Nanobody substitutions against an Aureimonas immunity protein

The site on Immunity protein 70, from a polymorphic toxin system of Aureimonas, posed an awkward chemical problem. Built mostly from loops, it mixed aromatic rings, which favor burial, with carboxylates, which are costly to strip of water. All structures and outcomes described here came from computational prediction and assessment of the interface, not from measurement.

Target sequence: MIDGRMSLDGTSVEDRIEGSVYRARDEFETLDAIVTNGIRSWQFQGDDLIEFVRRCIYAMVDAGAKPFDGDIGGVAPNFYPTDRWGTTREDIADSLIAEWQRQGGGELPFWSYAFAFVEDYYPDGWPEPRR

Starting nanobody: EVQLVESGGGLVQPGGSLRLSCAASDYTFRHLNLGWYRQAPGKGREFVAAIGVIGNTDYADSVKGRFTISRDNSKNTVYLQMNSLRAEDTAVYYCAAWWVSNLEPQYWGQGTQVTVSS

The predicted pose of the binder on its target:
Amino acid sequence: MIDGRMSLDGTSVEDRIEGSVYRARDEFETLDAIVTNGIRSWQFQGDDLIEFVRRCIYAMVDAGAKPFDGDIGGVAPNFYPTDRWGTTREDIADSLIAEWQRQGGGELPFWSYAFAFVEDYYPDGWPEPRR
Amino acid sequence: EVQLVESGGGLVQPGGSLRLSCAASDYTFRHLNLGWYRQAPGKGREFVAAIGVIGNTDYADSVKGRFTISRDNSKNTVYLQMNSLRAEDTAVYYCAAWWVSNLEPQYWGQGTQVTVSS
């Protein structure tokens, strides 16, 4: 149970969870950033860390964000929404958390599992028809 | 409509450095790929550097190791740090931007002159 937990610099866990939505809207949010914040700022571990990560994913998906994939080796096309983790908040969270746990459940490599709003990157919609 | 304004050009000696800046008028800047192109007199516009929305970079072979592109989304600004400048770097430098779905630039700045005099 993580409710009401405060970071070392005085940020509530609830504010950080809501902040995931604002970060995704601002440009994108990543699972590596969320995990690192949970570990370093709230010192979460075990089930508390998993709960924190799940609630961030839920907040973002409930607000309309989607997981994105990208090709780090190029600039275009290199950042696009994906359904490969599922489409409900539960499927997305279960799939990503399971994959993260198989990697050890600790801090993730830079730029791991991004979330963003499709309309911010694809103003004409996704998938765009090839014409 | 995205409007791009370059600054930081000027006259510099060979081996010198300049830093170009390009400010955008619109918060959509952070959702765009960004780049720098240049055009020398009597030549076509050529690619210099690009930076993607996730921070990935690409450079023309002629500038690798000497030029560095970076972005600061909090300032809606893209930068080109140019070191070890050569006479052949003399050109008008253009800031460019494009949506991630595009393969080439959609929006262009007015350009800033860089002159490297021997």

Numbering is sequential along each chain, not by an antibody scheme. Initially, the binder's CDR1 lay against target D26, E27, D120 and Y121. In CDR2, binder I54 sat among target F28, I72, F79 and W111, while CDR3 reached target A76, Y121 to P123, and E128.

1. The V53M+I54N+S101P change seemed to hurt predicted binding relative to the start. Binder V53 and I54 had rested on target aromatics, and binder S101 had hydrogen-bonded to target E128. The design could not be placed reliably, so the cost of putting a polar amide among those rings was only an inference.

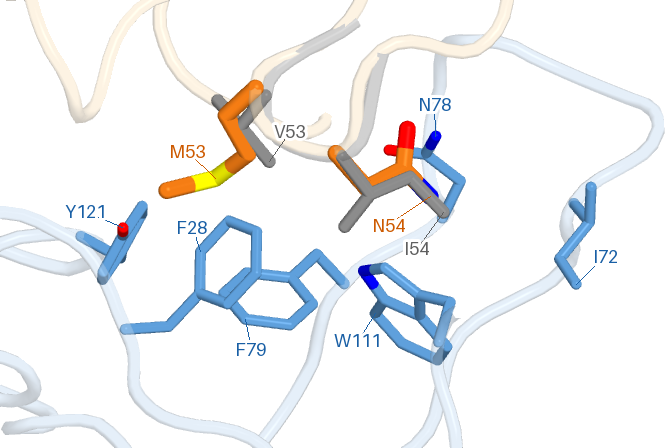
Binder I54N and V53M overlaid on the earlier pose, with old side chains gray, new ones orange, and target residues including F28, F79, W111 and Y121 blue. The close-ups each come from a single predicted structure, whose polar contacts are dashed; the text counts only contacts that most of the models share.

2. Judged against the running best, the G55R+N102S design had a far firmer predicted hold. Binder G55 had lacked a steady partner, whereas arginine formed a salt bridge with target E27. Binder position 102 only grazed target A76 either way, making the new charge pair the likelier cause. Both substitutions were carried forward.

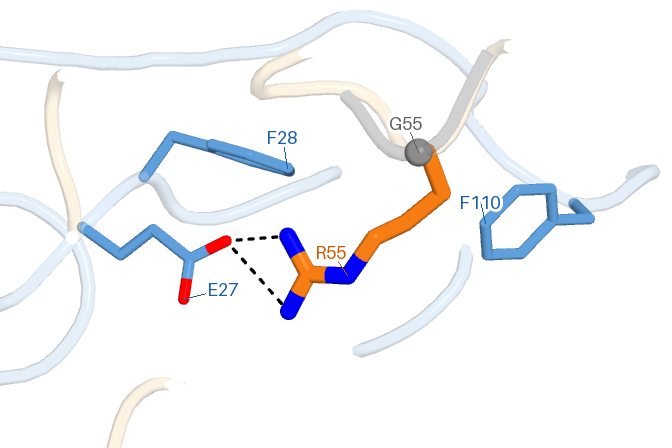
Binder G55R with target E27, F28 and F110.

3. For R30N+I54K+S102G, predicted affinity declined sharply, and no dependable pose emerged. The binder gave up the arginine that paired with target D26 and put a charge where its I54 had met target F28, F79 and W111. Either could have been costly, and the design was dropped.

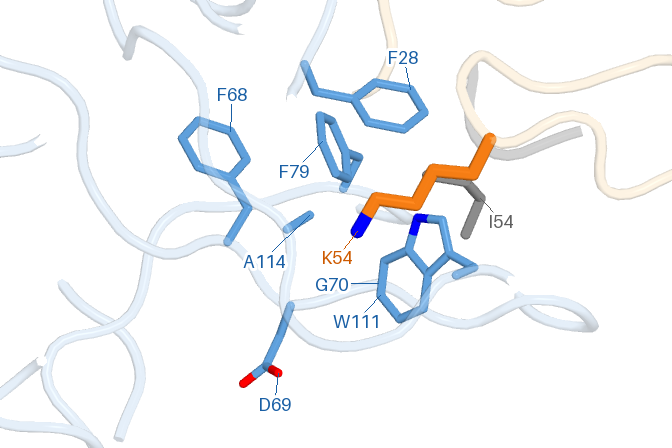
Binder I54K overlaid on the earlier pose, near target F28, F79 and W111.

4. Swapping in H31R+V100P gave a weaker predicted binder, which was set aside. Binder R31 gained a salt bridge to target D120, but proline kept only target F79, losing valine's packing against target Y121 and Y122. Binder R30 also stopped packing against target D26. Those losses may have outweighed the added charge pair.

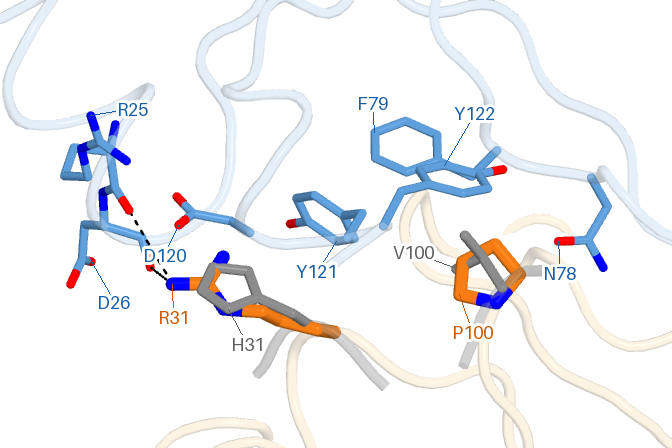
Binder H31R and V100P with target D26, F79, D120, Y121 and Y122.

5. The computed verdict on N33L+N56S+L103D was beneficial, and it became the running best. Binder L33 settled against target I72 and N78, where asparagine had hardly reached. Binder S56 traded contact with target I72 for hydrogen bonds to target D71, which also engaged the backbone of binder V53 and I54. Binder D103 replaced packing with a hydrogen bond to the backbone of target A76. CDR2 appeared better anchored, though no substitution could be credited alone.

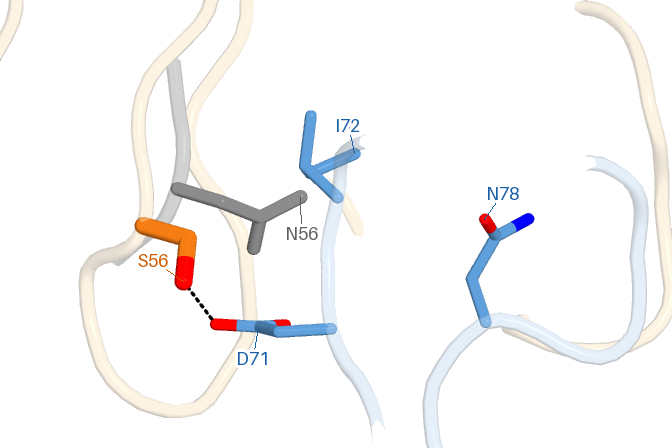
Binder N56S with target D71, I72 and N78.

6. The Y27W+I54V+D103E change seemed to hurt modelled binding and was not kept. Tryptophan lost the hydrogen bond from binder Y27 to target D26, and the shorter V54 retained target F28 and F79 but lost D71. The longer binder E103 touched target A76 without bonding to its backbone. The loss of these polar contacts plausibly explained the decline.

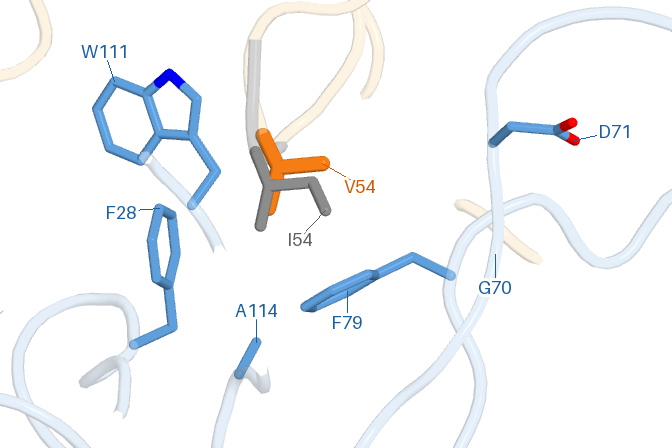
Binder I54V with target F28, D71 and F79.

7. Against the running best, H31R+S56N+D103L had a far looser predicted hold. Binder R31 again paired with target D120, and the restored binder N56 found hydrogen bonds to target N78 and the D71 backbone. However, binder L33 left target I72 and N78, while binder V53 and position 103 lost their bonds to target D71 and A76, respectively. This suggested that the packing of L33 depended on the surrounding loops.

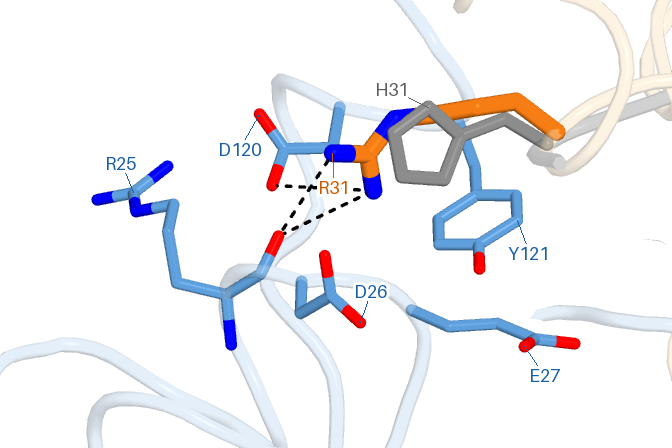
Binder H31R with target R25, D26, D120 and Y121.

8. For Y27H+S101R+S102L, predicted affinity improved, giving a new running best. Binder S101 had simply leaned on target Y122. Arginine kept that contact and reached further along the target, meeting P129, forming a salt bridge with D124 and hydrogen-bonding to the backbone of G125 and P127. The backbone of binder L102 also bonded to target N78. These gains apparently outweighed the hydrogen bonds lost from binder positions 27 and 103 to target D26 and A76.

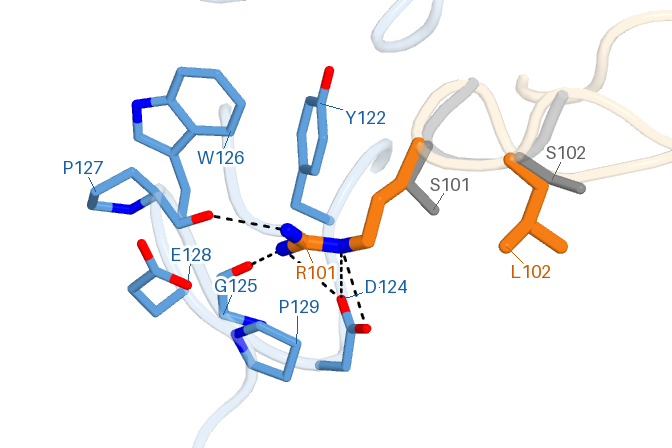
Binder S101R and S102L with target Y122, D124, G125, P127 and P129.

9. Swapping in L33F+G52D+I54Y produced a much weaker predicted binder with no trustworthy placement. Larger rings replaced aliphatic side chains already fitted against the target, and an aspartate replaced a binder glycine that had brushed target D71 and I72. Crowding and charge repulsion were both reasonable suspects.

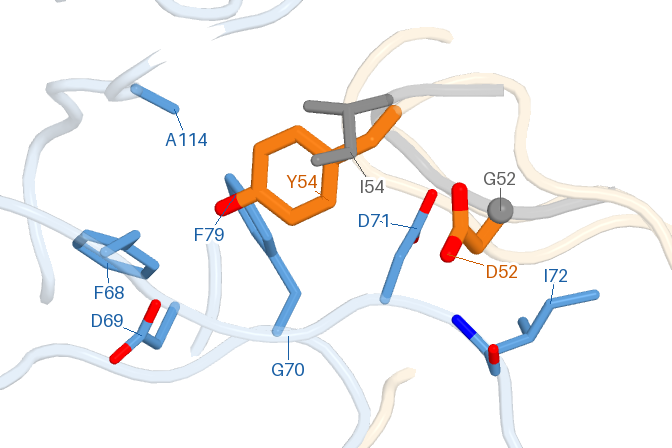
Binder I54Y and G52D overlaid on the earlier pose, near target D71, I72 and F79.

10. G52D+I54A+R55K was computed to be strongly detrimental, and its pose remained uncertain. Binder R55 had paired with target E27 and lain against target W111, and lysine kept its charge without the flat guanidinium group. Alanine offered the target's aromatics little to pack against, while binder D52 again risked repelling target D71.

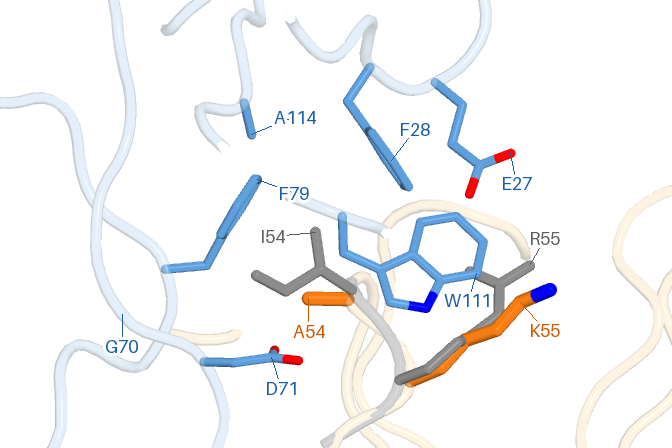
Binder I54A and R55K overlaid on the earlier pose, near target E27, F28, F79 and W111.

11. The I54V+T57V+L102Y change seemed to do essentially nothing to predicted binding, so the running best stood. This time binder V54 preserved isoleucine's contacts, including the backbone bond to target D71, while binder position 57 still only skimmed target I72. Binder Y102 kept the backbone bond to target N78 and added a hydrogen bond to target D124, without evident net benefit.

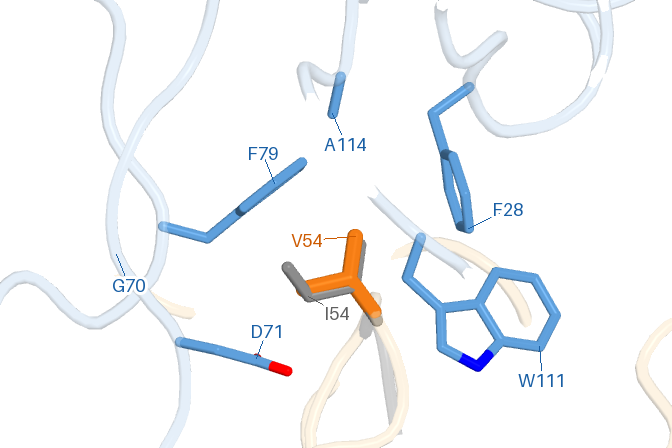
Binder I54V with target F28, D71, F79 and W111.

12. Judged against the running best, R30Y+H31Y+I54T had a far looser predicted grip and no convincing pose. Tyrosines replaced binder R30, which had paired with target D26, and binder H31, which had linked the D26 backbone to target D120 and Y121. Threonine resembles valine in shape, but its hydroxyl may have suited the aromatic patch poorly.

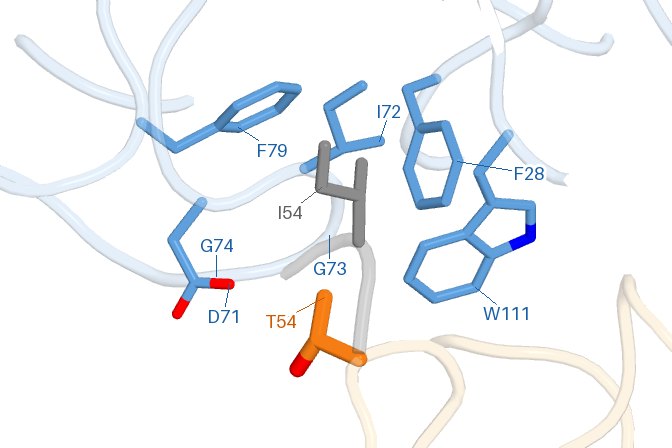
Binder I54T overlaid on the earlier pose, near target F28, D71 and F79.

13. For R55Y+V100L, predicted affinity fell steeply. Binder Y55 reduced the salt bridge with target E27 to a hydrogen bond and lost target D71 and W111. Binder L100 retained the aromatic contacts but lost valine's backbone bond to target N78. Binder L33 also moved from target I72 and N78 to V75 and A76, suggesting a wider disturbance.

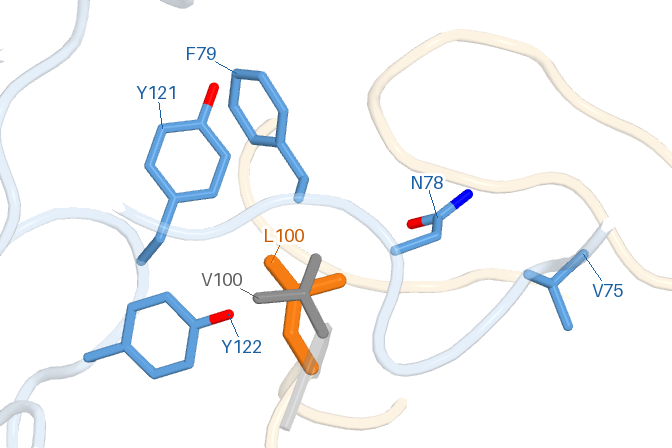
Binder V100L with target N78, F79, Y121 and Y122.

14. Swapping in G52A+V100M+L102I left a much weaker predicted binder that could not be positioned with confidence. Binder G52 had sat beside target D71 and I72, and the backbones of binder V100 and L102 had both bonded to target N78. A tight fit might account for such sensitivity to modest substitutions, but the contacts did not establish a cause.

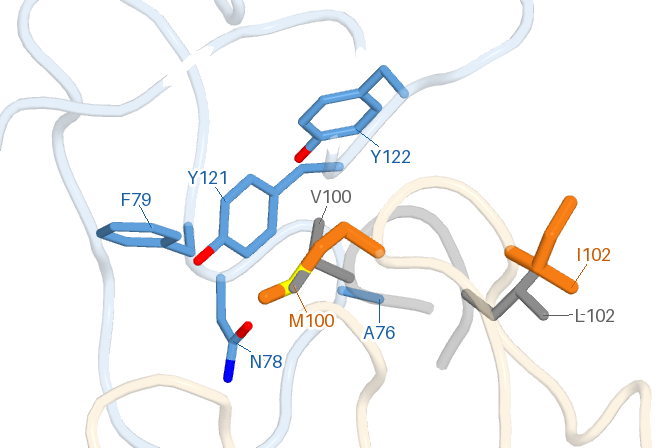
Binder V100M and L102I with target A76, N78, F79, Y121 and Y122.

15. The computed verdict on A50L+W99Y+R101G was severely detrimental. Binder Y99 kept tryptophan's partners, target Y121 and P123, but G101 lost arginine's whole network around target D124. Binder L50 met target V75, the pose shifted, and binder L33 and V53 lost contacts. Removing the arginine was a likely cause, although the bulkier leucine could also have displaced the binder.

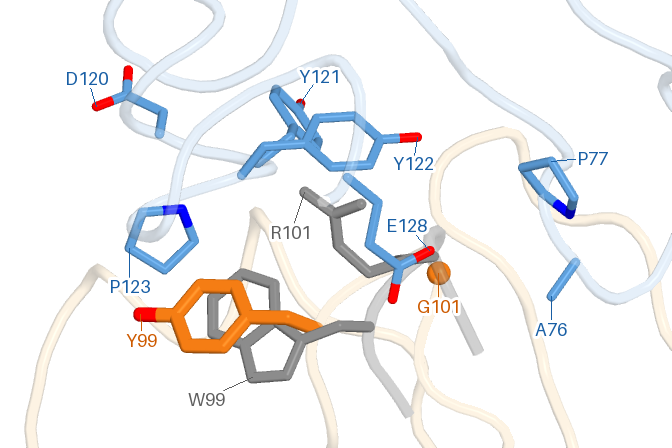
Binder R101G and W99Y with target Y121, Y122, P123 and E128.

16. The H27D+I54Y change seemed to hurt predicted binding badly, leaving no reliable pose. Binder H27 had lacked a steady partner, so suspicion fell on tyrosine being too bulky for isoleucine's place against target F28 and F79. An added negative charge facing this acidic site could also have contributed.

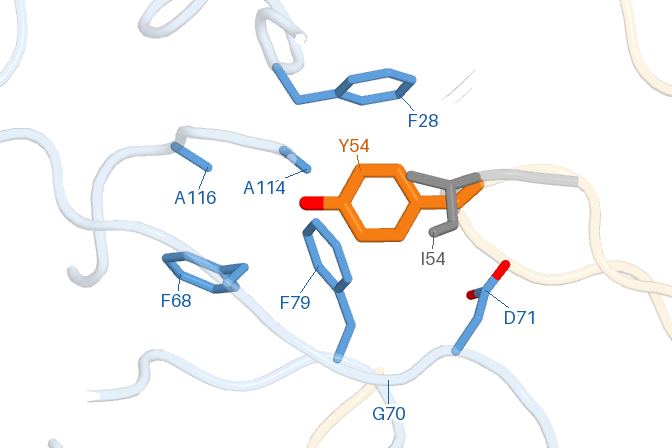
Binder I54Y overlaid on the earlier pose, near target F28, D71 and F79.

Design 8 was the best overall, with a confidently modelled interface and far better predicted binding than the start. Relative to that start, it carried Y27H+N33L+G55R+N56S+S101R+N102L+L103D.

Final nanobody: EVQLVESGGGLVQPGGSLRLSCAASDHTFRHLLLGWYRQAPGKGREFVAAIGVIRSTDYADSVKGRFTISRDNSKNTVYLQMNSLRAEDTAVYYCAAWWVRLDEPQYWGQGTQVTVSS

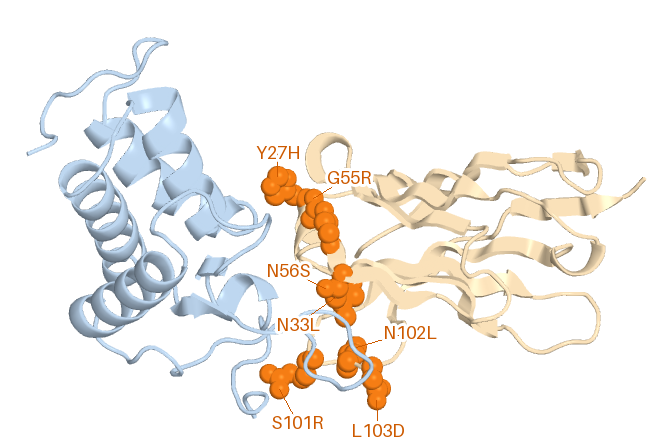
The final complex, with the target pale blue, the binder pale orange, and side chains that differ from the start as orange spheres.

The predictions favored compact aliphatic side chains against the target's aromatics: binder V53 and I54 on target F28 and F79, and binder V100 on target F79, Y121 and Y122. Around that core, they favored binder arginines at 30, 55 and 101, paired with target D26, E27 and D124, respectively. Binder H31 and W99 covered target Y121, and binder L33 rested on target I72 and N78. Hydrogen bonds completed the fit, from binder S56 and the CDR2 backbone to target D71, and from the CDR3 backbone to target N78.

Because substitutions always came in groups, the warnings remained inferences. At binder position 54, valine could be tolerated, but every design with a polar, charged, tiny or aromatic replacement lost its pose. The predictions also disfavored designs that replaced binder G52 or V100, or removed any of those arginines. Positive charge alone was not enough: both designs with binder R31 gained a salt bridge yet fared worse. The favored designs added charge pairs while keeping the hydrophobic core and its backbone bonds in place.